Interviewer: What is the target?

Designer: A MoaD/ThiS family protein from Actinomycetes, possibly just one domain of it.

Interviewer: The target sequence is MADPHSISVRYFAAAADVSGCRSEVVAISPDNTLAELVAVLVGRYGPEMERVLSVSAFLVGDELTRDVSRASGSAVDILPPFAGG

The starting binder is this nanobody: QVQLVETGGGLVQAGGSLRLSCAASGNIFSIDLMGWFRQAPGKQRELVAAIWDDGSANYADSVKGRFTISRDNTKGSVYLQMNSLKPEDTAVYYCAALLKDGGPGSYGYWGRGTQVTVSS

The two are predicted to dock like this:
């Protein structure tokens, strides 16, 4: 079920610890960038999330990237390293 | 500039084990993240396990305690030991790699995938 006004986010490792959940729906357009998604999540969860996301890779559909200038798409997985956090 | 080849997939009965291997070639010393992702028919691709250059690992909750990822940075190889396999583990398993320093548009590289089928 693709909603043009929301995206599905899954959190792994430290990202799940900081958010307190394994997944959630965020009310922004899949056309918004990953940078805009990051800004929303940092606003929601604070500076610890900012630290985690700054070192994370993102799985968007079948593309794996760190390039936050691209569109978020309808589903995003957040994959941080354990290092430091 | 990185090519990935998966091996080790196959048919196994529930409770069994398989070991997947992925060999990278090309610019292997620039690889930061390697990992295994899977996609079952009609489902989105999902993380199984990923391992960073420094040995930090992520696992999906559904595989923790059953699967172990490991990596040989000198060979550019990543492995997935899969124990206690369940029918819901049935999927195509893809190896992926992401470079340390990506310029604009840096994206991960993917293998062609290897089928894992777990019969009940």
């Amino acid at each position: 079920m693709a909603d043009p006004h929301s995206i599905s986010v899954r959190y792994f490792a430290a990202a799940a610890d900081v958010s307190g959940c394994r997944s959630e729906v965020v009310a922004i357009s899949p056309d918004n960038t990953l940078a805009e998604l990051v800004a929303v999540l940092v606003g929601r969860y604070g500076p610890e999330m900012e630290r985690v996301l700054s070192v994370s890779a993102f799985l968007v559909g079948d593309e794996l990237t760190r390039d936050v200038s691209r569109a978020s798409g309808s589903a995003v997985d957040i994959l941080p390293p354990f290092a430091g956090g | 500039q990185v090519q990935l080849v998966e091996t080790g997939g196959g048919l196994v009965q529930a409770g069994g084990s398989l070991r997947l291997s992925c060999a990278a070639s090309g610019n292997i010393f620039s690889i930061d993240l390697m990992g295994w992702f899977r996609q079952a028919p009609g489902k989105q691709r999902e993380l199984v396990a990923a391992i960073w250059d420094d040995g930090s690992a992520n696992y999906a909750d559904s595989v923790k305690g059953r699967f172990t990822i490991s990596r040989d940075n000198t060979k550019g190889s990543v492995y997935l030991q899969m124990n206690s396999l369940k029918p819901e583990d049935t999927a195509v398993y893809y190896c992926a790699a992401l470079l340390k320093d990506g310029g604009p548009g840096s994206y991960g590289y993917w293998g062609r995938g290897t089928q894992v089928t777990v019969s009940s």

Where do they meet?

Designer: Mainly along the target's stretch from A57 to R66, and at L79 to F82 near its tail. Both chains are numbered sequentially, without an antibody scheme. Every structure and binding outcome here is computed rather than measured.

Interviewer: The first mutant has A to T at position 57 in CDR2 and D to G at position 101 in CDR3. How does it fare?

Designer: It comes out ahead in the prediction and becomes the running best. Position 57 still only grazes target F82, G101 now brushes target R66, and binder W52 gains packing on target L79. Neither change can be credited alone.

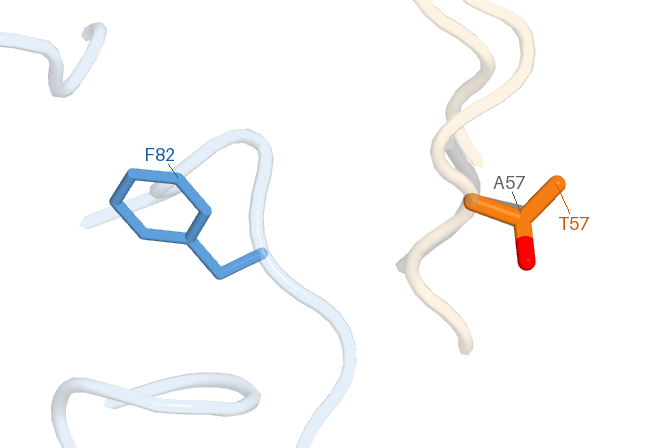
A to T at position 57 beside target F82, with the old side chain gray, the new one orange and target residues blue. Only one of the repeated predictions is pictured each time, with dashes for its possible hydrogen bonds; the description keeps to bonds found in a majority of the models.

Interviewer: What about L to V at position 33 in CDR1, W to A at 52, L to Y at 99 and S to Y at 106?

Designer: Predicted affinity is far lower, with no reliable placement. Binder W52 had rested against target L79, P80 and P81, a surface alanine probably cannot cover. The backbone at CDR3 positions 99 and 106 had hydrogen-bonded to target R66, so several losses could contribute.

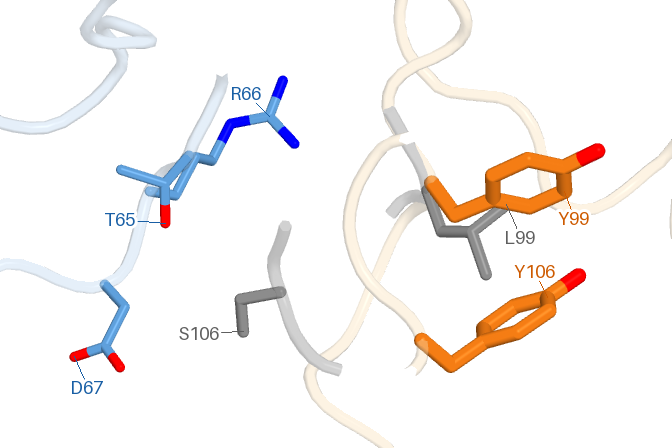
S to Y at 106 and L to Y at 99, laid onto the earlier pose, with target T65, R66 and D67.

Interviewer: And L to Y at position 33 with L to E at 99?

Designer: That is computed to be strongly unfavorable. The binder shifts, position 99 loses its backbone bond to target R66, and framework L47 leaves target F12 and L79. Tyrosine may be too bulky where leucine lightly touched target A57, L64 and R66.

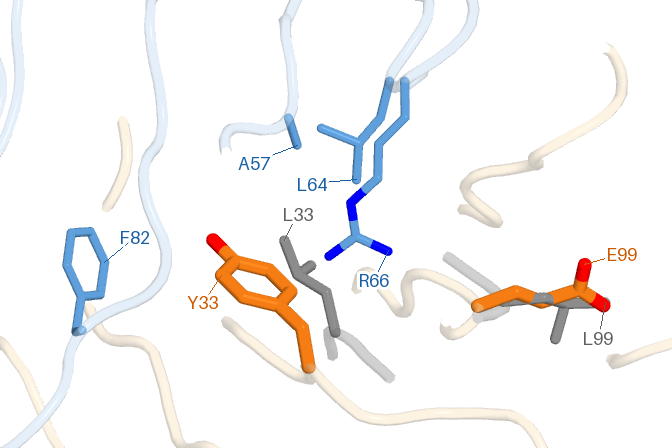
L to Y at 33 and L to E at 99, with target A57, L64, R66 and F82.

Interviewer: Next is Y to N at position 59 in CDR2, plus L to P at 98, Y to L at 107 and G to L at 108 in CDR3.

Designer: By the model, it is much less likely to bind, and its position is uncertain. Binder L98 had packed against target L64, T65 and R66, while G108 paired backbones with target L64. Proline and the added bulk at 108 could each distort this arrangement.

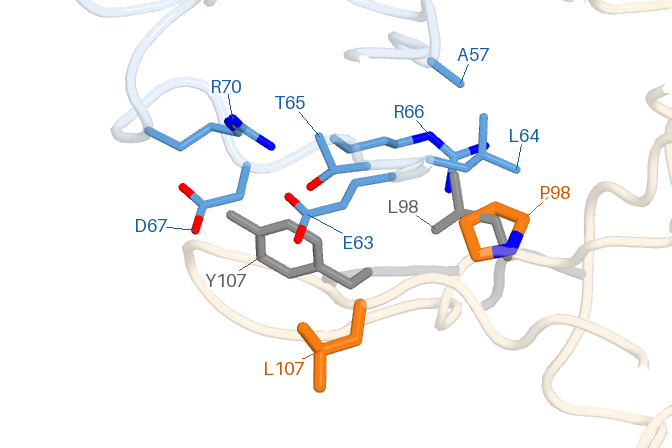
L to P at 98 and Y to L at 107, laid onto the earlier pose, with target A57, E63 to D67, and R70.

Interviewer: How about F to S at position 29 in CDR1, G to P at 102, S to N at 106 and Y to I at 107?

Designer: Predicted affinity is higher, so all four enter the running best. Binder N106 keeps the backbone bonds to target T65 and R66 and adds packing on R66. I107 retains only target E63 from tyrosine's broader contacts, while positions 29 and 102 make no lasting contact. Binder W52 trades target L79 for A57 and a bond to P80's backbone. The credit cannot be divided.

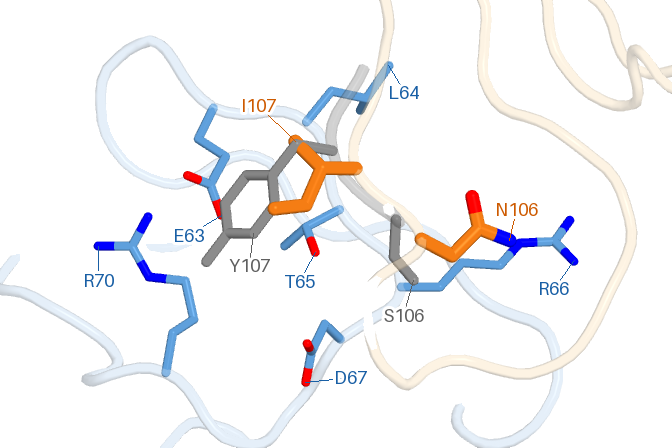
S to N at 106 and Y to I at 107, with target E63 to D67, and R70.

Interviewer: What do D to R at position 32 and L to F at 33, both in CDR1, do?

Designer: The mutant falls far behind in the prediction, without a trustworthy pose. Binder D32 had formed a salt bridge with target R66, so arginine there would probably repel it.

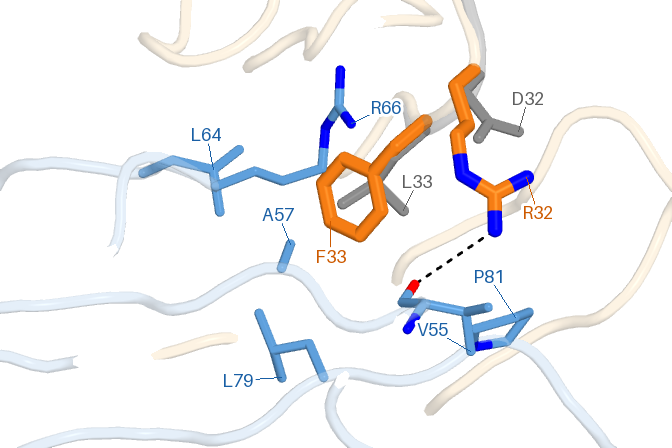
D to R at 32 and L to F at 33, with target V55, A57, L64, R66, L79 and P81.

Interviewer: And D to V at position 54 in CDR2, with G to W at 108?

Designer: The pair is computed to be very unfavorable. Position 54 still skims target P81. Binder W108 lies against target E63 and L64, but the backbone pairing disappears, as does framework R45's packing on target D62. A side chain here may hold the backbones apart.

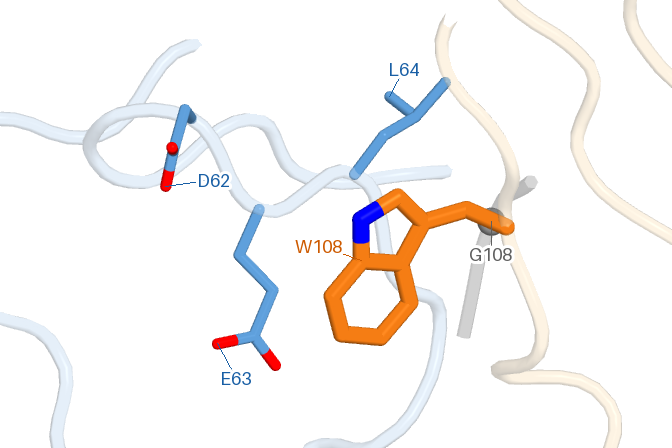
G to W at 108, with target D62, E63 and L64.

Interviewer: Suppose we take W to I at position 52 and L to D at 99?

Designer: Binding is much less likely, by the model, and no dependable pose emerges. Binder L99 had only brushed target R66, but W52 had covered target A57, P80 and P81. Isoleucine lacks both its broad ring and its side-chain hydrogen-bond donor, which may explain the loss.

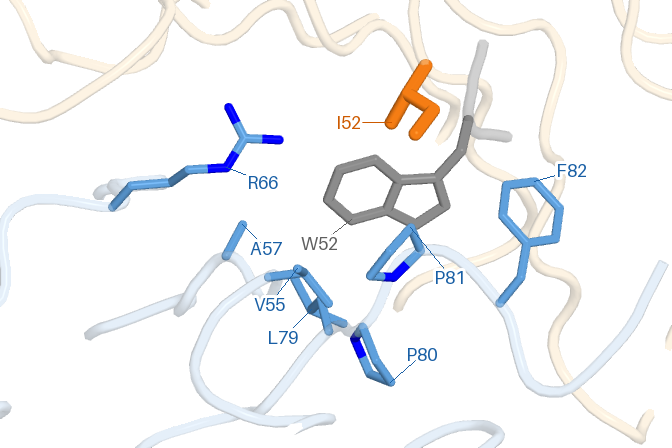
W to I at 52, with target V55, A57, R66 and L79 to F82.

Interviewer: What of L to E at position 98 and G to S at 108?

Designer: Predicted affinity drops sharply, and the placement is unresolved. Glutamate brings charge where leucine nestled against target A57 and L64, and even serine may crowd the backbone pairing at 108.

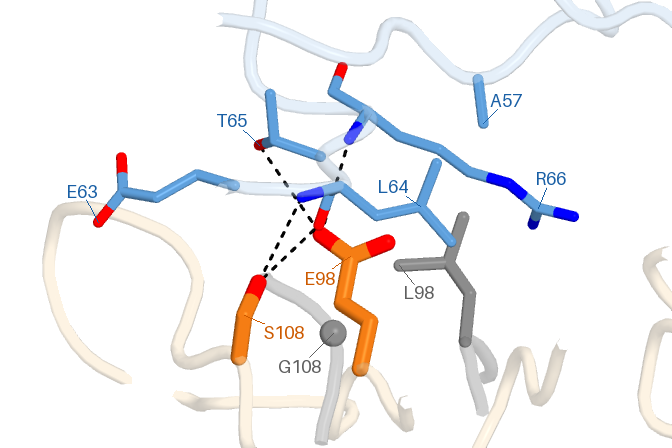
L to E at 98 and G to S at 108, with target A57 and E63 to R66.

Interviewer: Then N to E at position 58 in CDR2, and N to G at 106?

Designer: This comes out far behind in the prediction. Binder E58 touches target A13, L79 and P80, but cannot donate asparagine's hydrogen bond to the P80 backbone. G106 keeps only its backbone bond to target R66, and binder G103 and G105 release target D67.

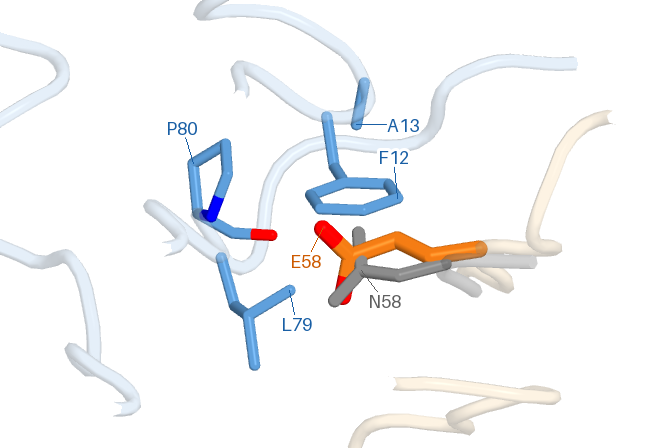
N to E at 58, with target F12, A13, L79 and P80.

Interviewer: How do D to G at position 54 and S to P at 56, both in CDR2, compare?

Designer: They are computed to be favorable and join the running best. G54 gives up a faint contact with target P81, while P56 packs against both P81 and F82, where serine reached only F82. Proline's nonpolar ring plausibly suits those target rings, though glycine may also help the loop turn.

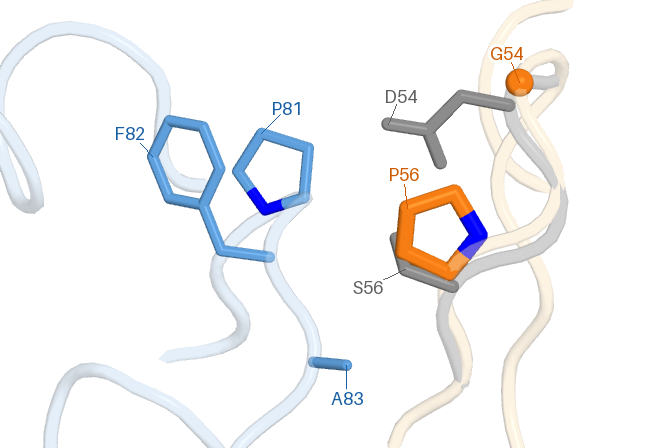
S to P at 56 and D to G at 54, with target P81, F82 and A83.

Interviewer: Back in CDR3, what about G to T at position 103 and I to L at 107?

Designer: Predicted affinity is lower. T103 loses glycine's backbone bond to target D67, and L107 merely grazes target E63, L64 and T65, where isoleucine packed on E63. The loop probably sits less snugly.

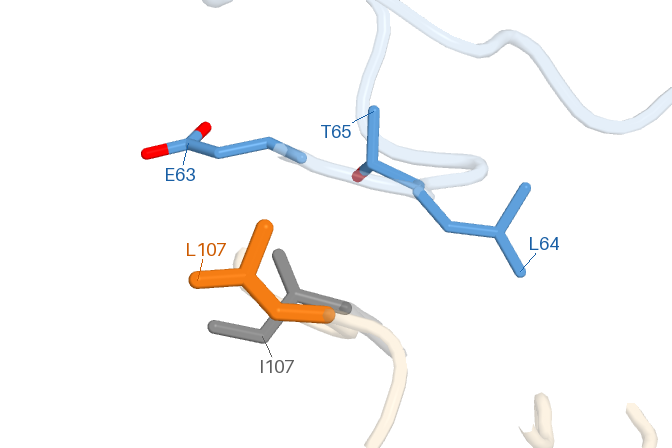
I to L at 107, with target E63, L64 and T65.

Interviewer: And T to W at position 57 with G to S at 105?

Designer: The model makes it less likely to bind. Binder W57 hardly reaches target A83, and S105 keeps the backbone bond to target D67. The contacts don't explain the decline.

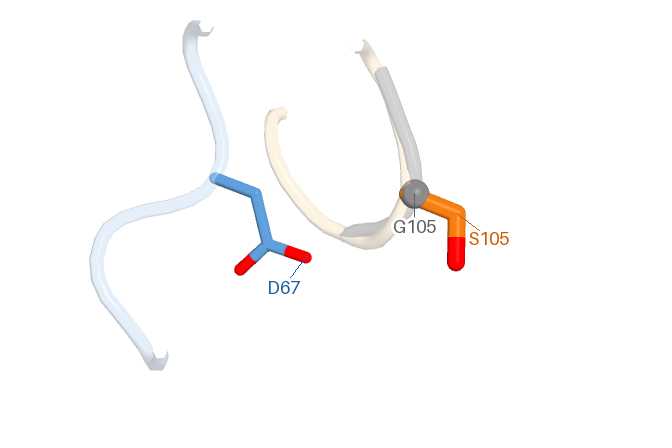
G to S at 105, with target D67.

Interviewer: What happens with P to S at position 56 and N to G at 106?

Designer: It lands far behind in the prediction. Binder S56 swaps packing on target P81 for a hydrogen bond to its backbone. G106 again loses the bond to target T65 and the packing on R66, and both bonds to D67 go. The repeat suggests that glycine here loosens CDR3.

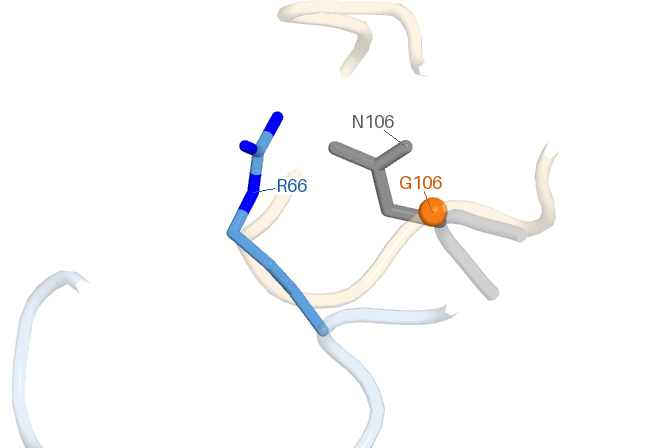
N to G at 106, with target R66.

Interviewer: And K to W at position 100 with P to H at 104, in CDR3?

Designer: These are computed to be highly unfavorable. Binder W100 gains only a glancing contact with target R66, and H104 loses proline's light touch on target D67. Binder G103 and G105 also lose D67, so loop shape may be the cause.

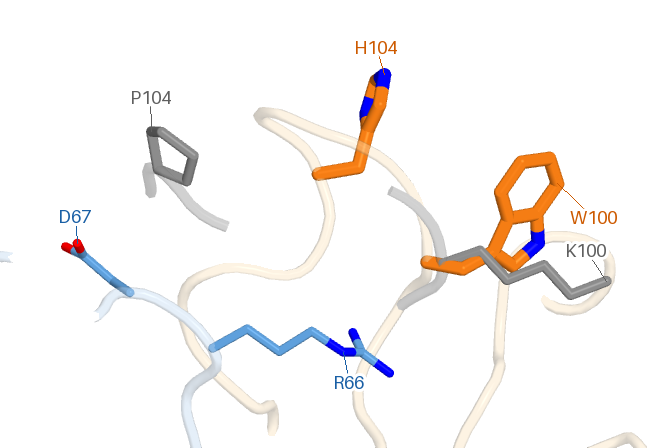
K to W at 100 and P to H at 104, with target R66 and D67.

Interviewer: Consider Y to W at position 59, L to F at 98, G to D at 101 and N to P at 106.

Designer: Predicted affinity is much lower, with no settled pose. Phenylalanine may overfill leucine's space at 98, and proline at 106 lacks the backbone NH that could bond to the target. No single cause is isolated.

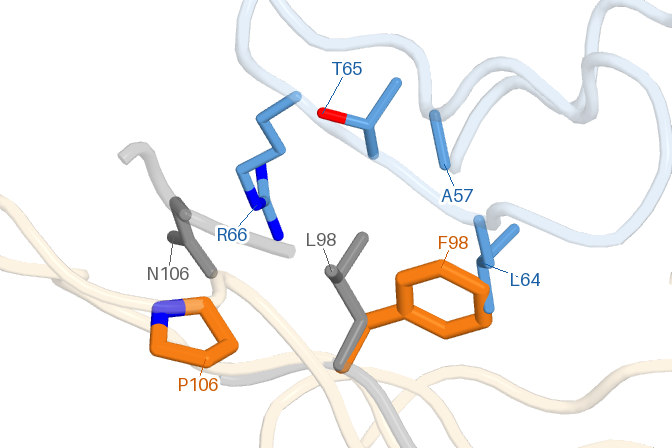
L to F at 98 and N to P at 106, laid onto the earlier pose, with target A57 and L64 to R66.

Interviewer: Which design is best overall?

Designer: The one carrying S29, G54, P56, T57, G101, P102, N106 and I107. It comes out far ahead of the start in the prediction, with a confidently modelled interface.

Its sequence is QVQLVETGGGLVQAGGSLRLSCAASGNISSIDLMGWFRQAPGKQRELVAAIWDGGPTNYADSVKGRFTISRDNTKGSVYLQMNSLKPEDTAVYYCAALLKGPGPGNIGYWGRGTQVTVSS

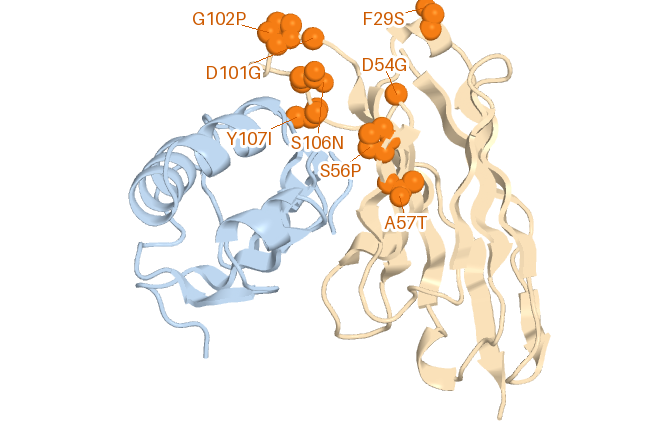
The final complex, with the target pale blue, the binder pale orange and side chains that differ from the start as orange spheres.

Interviewer: So what does this target want from a binder?

Designer: The predictions favor nonpolar cover for target F12, L59, L64 and L79, from binder L33, F37, L47, L98 and W110. Target P80 to F82 suits the rings of binder W52 and P56, with N58 as a hydrogen-bond donor. Binder D32, E46 and D61 supply acids opposite target R66, R10 and R22. CDR3 should hydrogen-bond through its backbone along target L64 to D67, keeping L99, N106 and glycines at 103, 105 and 108.

Although changes always came in groups, the predictions argue against positive charge at binder position 32, aromatic rings at 33, a smaller residue at 52, replacing leucine at 98, glycine at 106 and any side chain at 108.